# Fitting a minibinder to the CS domain of cytochrome b5 reductase 4

The CS domain of human cytochrome b5 reductase 4 offers a binder an exposed strand edge, flanked by charged side chains, and a neighboring sheet face that mixes greasy and polar residues. Our 71-residue minibinder lays its first strand along that edge and its first helix across the face.

The target sequence: PSYPSYDWFQTDSLVTIAIYTKQKDINLDSIIVDHQNDSFRAETIIKDCLYLIHIGLSHEVQEDFSVRVVESVGKIEIVLQKKENTSWDFLG

The starting binder: GEKERFMYRNKKGRTFYLDVIETPNFIDAYVSSDYDFTPEVRERIESFIRLIAELDLGGGKPIEFHFRKVN

Modelled complex:
Amino acid sequence: PSYPSYDWFQTDSLVTIAIYTKQKDINLDSIIVDHQNDSFRAETIIKDCLYLIHIGLSHEVQEDFSVRVVESVGKIEIVLQKKENTSWDFLG
Amino acid sequence: GEKERFMYRNKKGRTFYLDVIETPNFIDAYVSSDYDFTPEVRERIESFIRLIAELDLGGGKPIEFHFRKVN
């Protein structure tokens, strides 16, 4: 599998994980996100290559999430809600 | 207006697709799913999307939600 670079940012209530695949033909429907309270896993297949991110989060998140694709830069953005509205010093 | 497509998944694992269209004066969010839009489901989706809109859009524009159950 490929392990793409990623970045993150936050608001009082949200954490966004930005995953940089460097691929322009990302299918939103092919993105699988599996997470629990403090665990985050995302994977997708692009041109028969598996892209994988697995992060132990520093704080807990709620169960719902959203996903969008920014095709111009090959970026996947996944938005999670914090369980506690506190500032995170690091993602995990 | 500019159109963006989101996927939202709730705590029960149900998937909802949103087409969000931004115009100069407002945002239209078209939400589709094969799952029923109970009041609780609608409220949760609206709350989550409003938080994202504050992040991406700087806030301030009213958002109109349009829910459609599809096959």

Binder M7 and R9 form backbone hydrogen bonds with target V67 and F65, while the helix covers target F9, L14 and V79. Each round alters the working design, meaning the best one so far. All structures and binding changes here are computed, not measured.

## The strand edge and the helix beside it

Round 1 combines F6W, R9T and L51M. The original residues rest against target R68, F65 and L14, respectively. The variant is predicted to perform worse against the target than the start. All three replacements keep those partners, though binder M7 loses touch with target F65. The contacts single out no culprit.

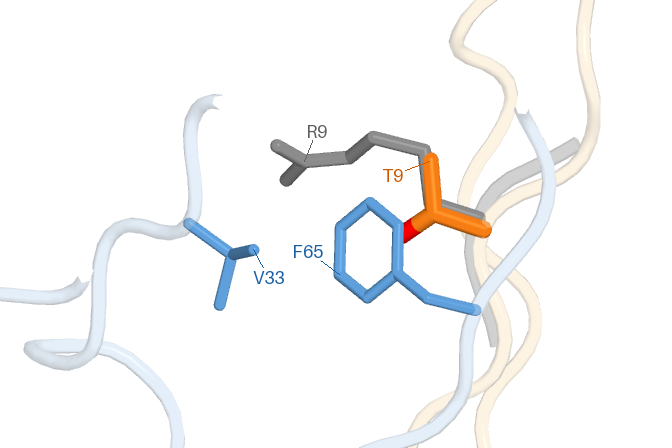
R9T beside target V33 and F65, with the old side chain in gray, the new one in orange and target residues in blue. Only one of the repeated predictions is pictured each time, with dashes for its possible hydrogen bonds; the text goes by what most predictions agree on, which may be fewer bonds.

Round 2 tries K11R and R44Y. Binder K11 touches target E63, while binder R44 forms a hydrogen bond to target Q62 and a salt bridge to D64. The variant is expected to lose much of its affinity, and it cannot be placed reliably on the target. Removing a positive charge beside an acidic loop is a plausible cause, but neither change is tested alone.

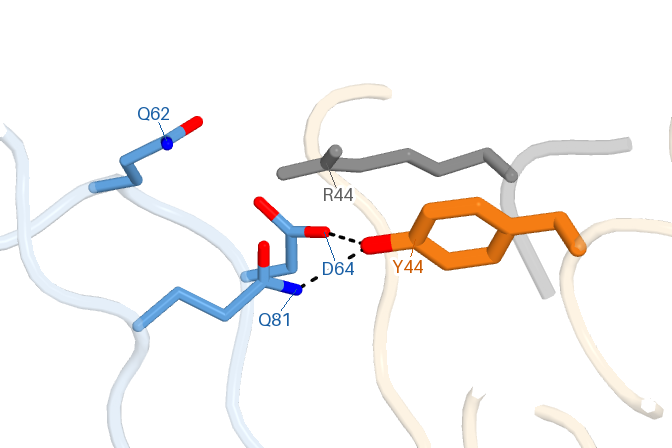
R44Y with target Q62, D64 and Q81.

Round 3 makes F48H and G60S. Binder F48 lies against target F65, S66, V79 and Q81, while G60 sits in a binder loop with no lasting contact. The pair yields a better predicted binder and is carried forward. H48 still meets target F65, S66 and V79, and adds a hydrogen bond to S66. A ring that can both pack and bond may suit this partly polar spot, although S60 could also contribute.

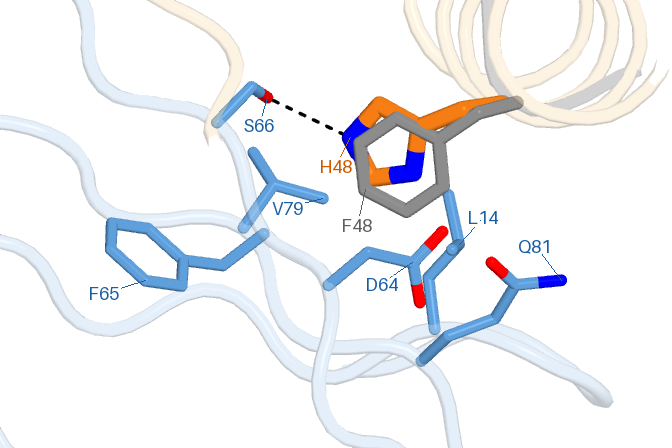
F48H among target L14, D64, F65, S66, V79 and Q81.

## Facing target R68 and L14

Round 4 pairs F6Y, beside target R68, with L51S, beside target L14. The variant's modelled performance falls below that of the working design. Both new residues keep those neighbors, but binder R5 and Y17 let go of target L28. The cost may lie in that small rearrangement.

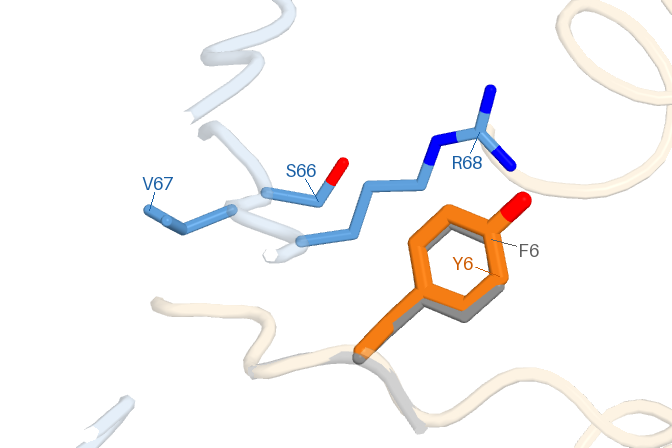
F6Y with target S66, V67 and R68.

Round 5 brings F6Q, Y8K and L51Y. Binder F6 and L51 touch target R68 and L14, and binder Y8 hydrogen-bonds to target D64 while leaning on S66. Predicted affinity drops sharply, and no trustworthy bound arrangement emerges. Stripping two aromatic rings from the pairing strand may be responsible, as may the added bulk on the helix.

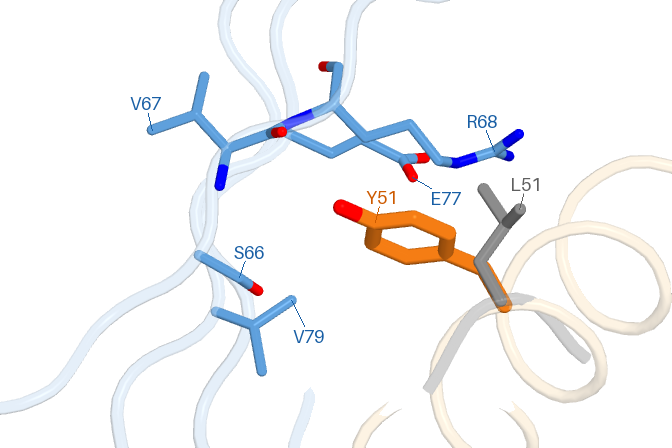
L51Y, with the old binder laid onto the new pose, near target S66, V67, R68, E77 and V79.

Round 6 combines R9L with L51Y. Binder R9 pairs with the backbone of target F65, and L51 touches target L14. Relative to the working design, this makes a far poorer binder in the prediction. L9 preserves the backbone bond and Y51 reaches target S13 as well as L14, but contacts from binder R5, Y17 and I52 disappear. The large tyrosine may shift how the binder sits, though R9L cannot be cleared.

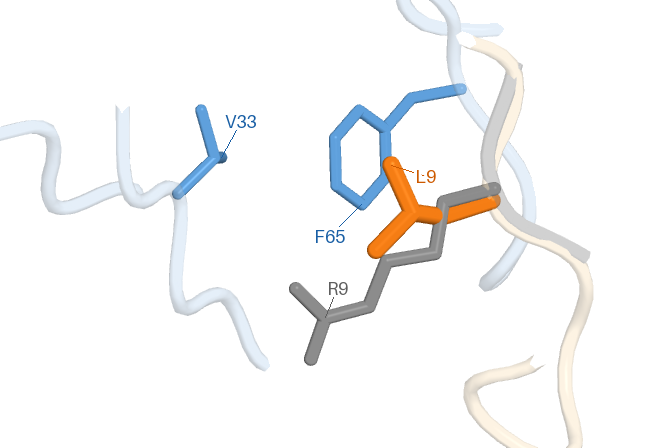
R9L with target V33 and F65.

## The sheet face and the pairing strand

Round 7 makes one change, I52L, at a helix residue touching target V79. The variant is predicted to perform on par with the working design, which stays as it is. Leucine also reaches V79, suggesting that either of these similar-sized hydrophobic side chains will do.

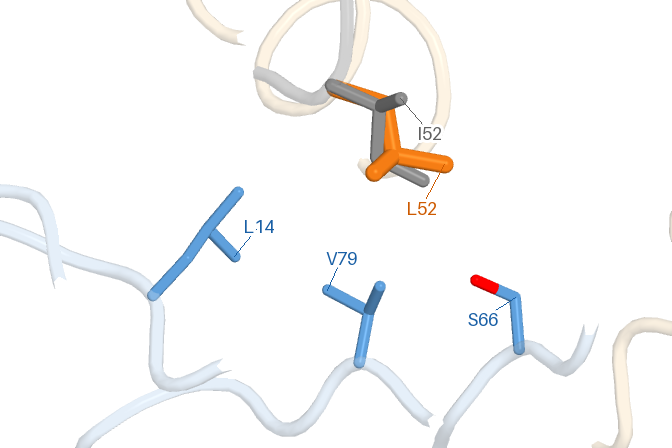
I52L with target L14, S66 and V79.

Round 8 changes both backbone-pairing residues, with M7K and R9M. Binder M7 touches target L28 and V67, and R9 touches target F65. Affinity is expected to hold level, and neither change is kept. Both backbone bonds survive, and K7 trades packing against target V67 for hydrogen bonds to the backbone of target L28 and I31. Strand pairing uses main-chain atoms, which probably explains the tolerance.

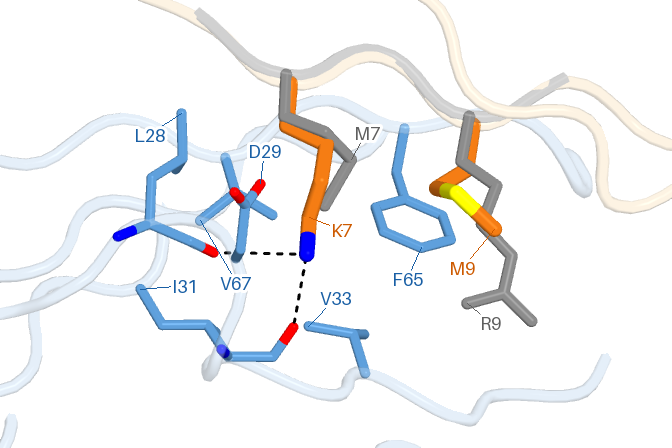
M7K and R9M with target L28, D29, I31, V33, F65 and V67.

Round 9 tries R5Y, on the strand beside target L28, and K11H, in the loop beside target E63. Together they make a much poorer predicted binder, with no dependable placement on the target. Both remove a positive charge, and the one near acidic E63 may matter, but there are no reliable contacts to confirm it.

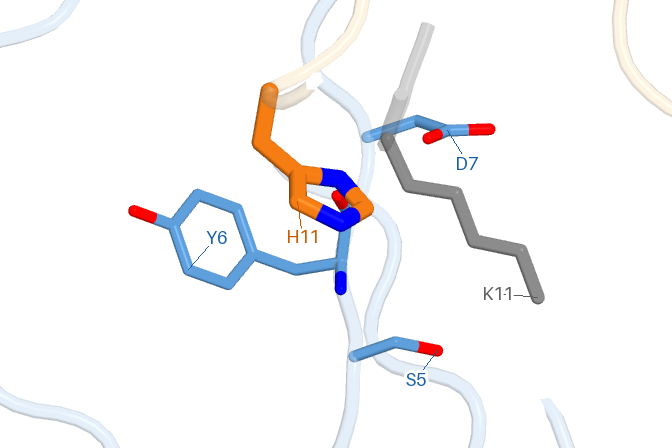
K11H, with the old binder laid onto the new pose, near target S5, Y6 and D7.

## The helix over target F9 and T11

Round 10 introduces R5W and L55Y. Binder R5 touches target L28, and L55 covers target F9 and T11. The variant is computed to perform worse than the working design. Y55 keeps both partners, while W5 moves to target S66, R68 and V79, and binder E4 loses its salt bridge to R68. Binder F6 now meets target L28, which suggests the strand has settled differently.

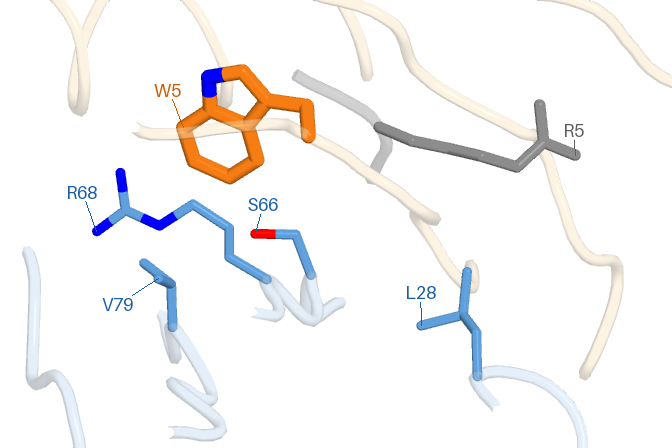
R5W with target L28, S66, R68 and V79.

Round 11 makes L55Q alone, again replacing the leucine over target F9 and T11. The variant is predicted to gain affinity and becomes the working design. Glutamine keeps both contacts, adds target L14 and hydrogen-bonds to target T16. Its carbon stem apparently preserves the packing while its amide reaches a hydroxyl, a bond that neither leucine nor tyrosine makes here.

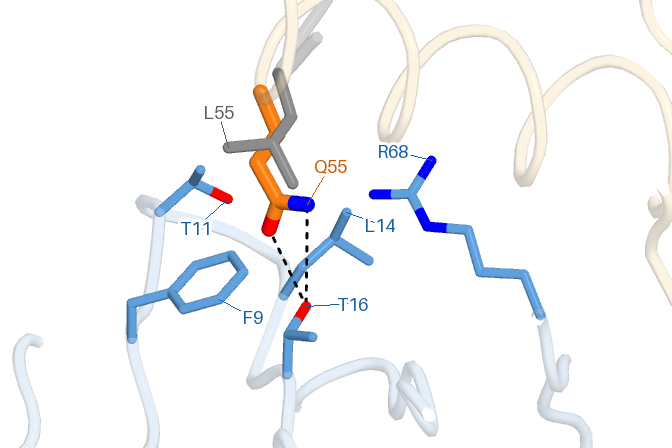
L55Q with target F9, T11, L14, T16 and R68.

## An outlying loop and the middle of the helix

Round 12 tests D36E, at a binder loop residue with no stable target contact. The result is an equivalent predicted binder, so D36 stays. Glutamate finds no partner either, as seems reasonable for a slightly longer acid away from the interface.

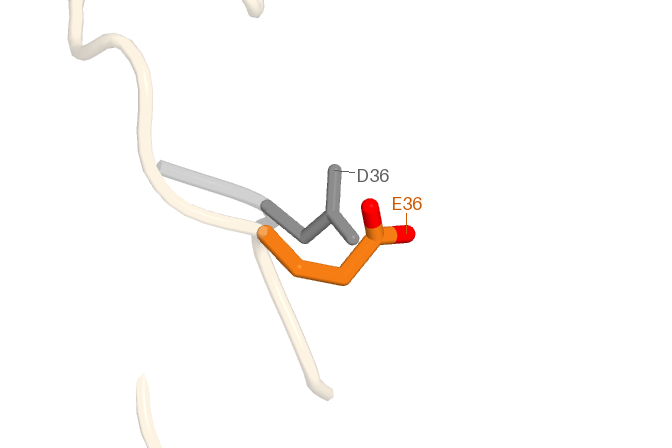
D36E, with no target residue close enough to draw.

Round 13 makes L51V, where the leucine now touches target S13 and L14. The variant is predicted to perform far worse against the target. Valine keeps only L14, binder H48 loses its packing against target S66 and V79, and binder R44 loses its bond to target Q62. Valine branches right next to the backbone, which may nudge the helix out of its seat.

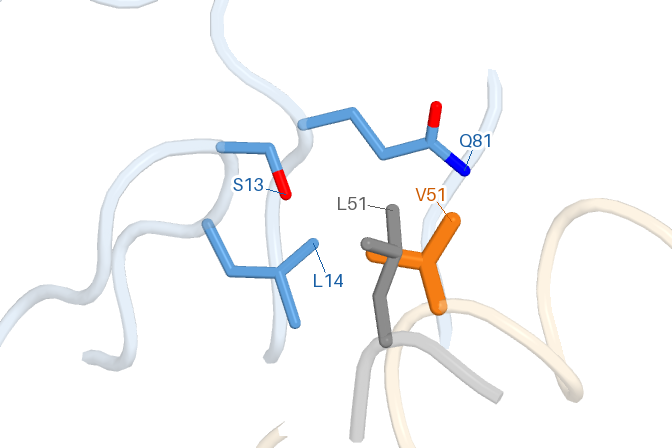
L51V with target S13, L14 and Q81.

Round 14 combines F6Y, P24E and H48Q. Binder F6 touches target R68, and P24 is a loop residue without a steady partner. H48 here lies against target F65 and V79 and bonds to S66 and Q81. The variant is expected to match the working design's affinity and is not adopted. Y6 adds a hydrogen bond to target R68, and E24 stays free. Q48 packs less but bonds to both the side chain and backbone of target S66, so polar contacts may offset the missing ring.

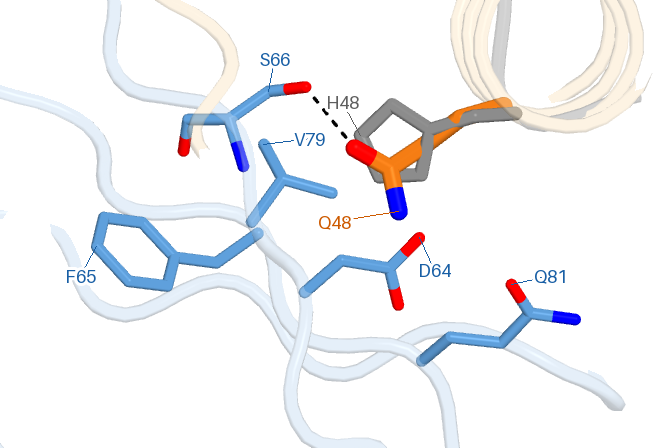
H48Q with target D64, F65, S66, V79 and Q81.

Round 15 makes M7L, R44L and L51S. Binder M7 touches target L28 and V67, R44 bonds to target Q62 and D64, and L51 meets target S13 and L14. The trio makes a slightly poorer predicted binder. L7 retains the backbone pairing, S51 still touches target L14, and L44 only grazes target D64. So mild a decline suggests that losing the salt bridge cannot alone explain round 2.

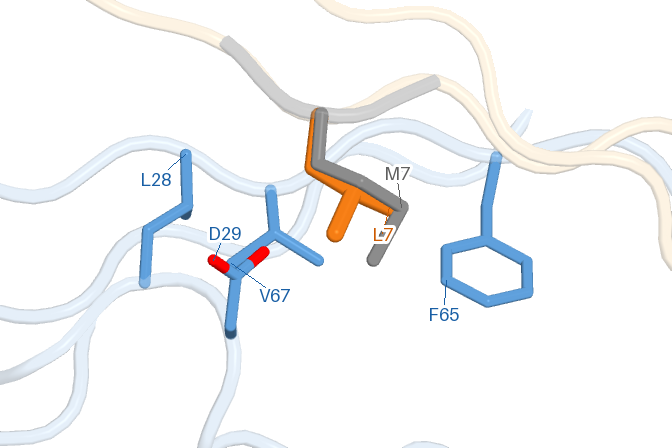
M7L with target L28, D29, F65 and V67.

Round 16 brings E2R, S47N and L51G. Binder E2, on the strand, and S47, on the helix, have no consistent partners, while L51 touches target S13 and L14. The variant is predicted to outperform the working design, and all three changes are kept. R2 and N47 remain unengaged, and G51 only brushes the leucine's old partners. Binder F6 gains target S66 and V67, while binder I52 loses target V79. Dropping a side chain may let the binder settle differently, but the contacts do not clearly explain the gain, and no single change can claim it.

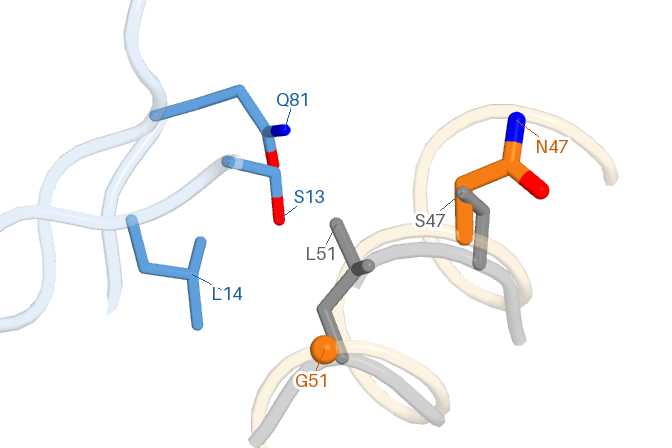
L51G and S47N with target S13, L14 and Q81.

## The whole interface

The design from round 16 is the best overall. It carries E2R, S47N, F48H, L51G, L55Q and G60S, and is predicted to bind far better than the start, through a confidently modelled interface.

The final binder: GRKERFMYRNKKGRTFYLDVIETPNFIDAYVSSDYDFTPEVRERIENHIRGIAEQDLGGSKPIEFHFRKVN

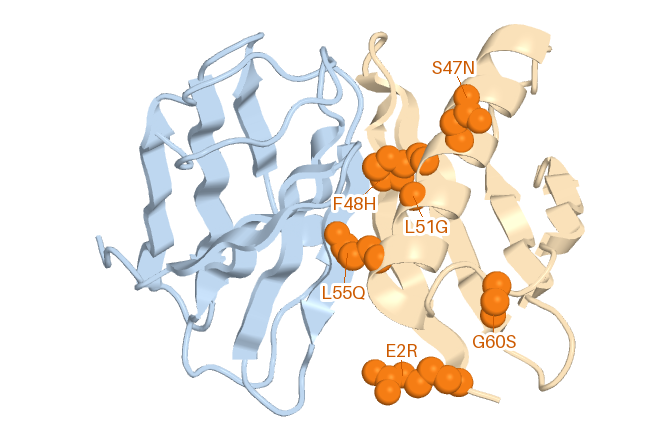
The final complex, with the target in pale blue, the binder in pale orange and side chains that differ from the start as orange spheres.

The predictions favor a binder strand that pairs with target F65 and V67 through the backbone at positions 9 and 7, where side chains have some freedom. Around it, they favor aromatic rings at binder positions 6 and 8. The best design also retains complementary charges, with binder E4 and D56 facing target R68, and binder K11 and R44 facing target E63 and D64.

On the helix, they favor side chains that both pack and hydrogen-bond. Glutamine at 55, reaching target T16, is the clearest case. Histidine or glutamine at 48, reaching target S66, fits the same pattern, though neither is tested alone.

Binder position 51 needs no large hydrophobic group, since glycine serves in the best design. The predictions argue against valine there and, less directly, tyrosine. They also disfavor the combinations that put aromatic rings at binder position 5, replace K11, or remove both rings from the pairing strand.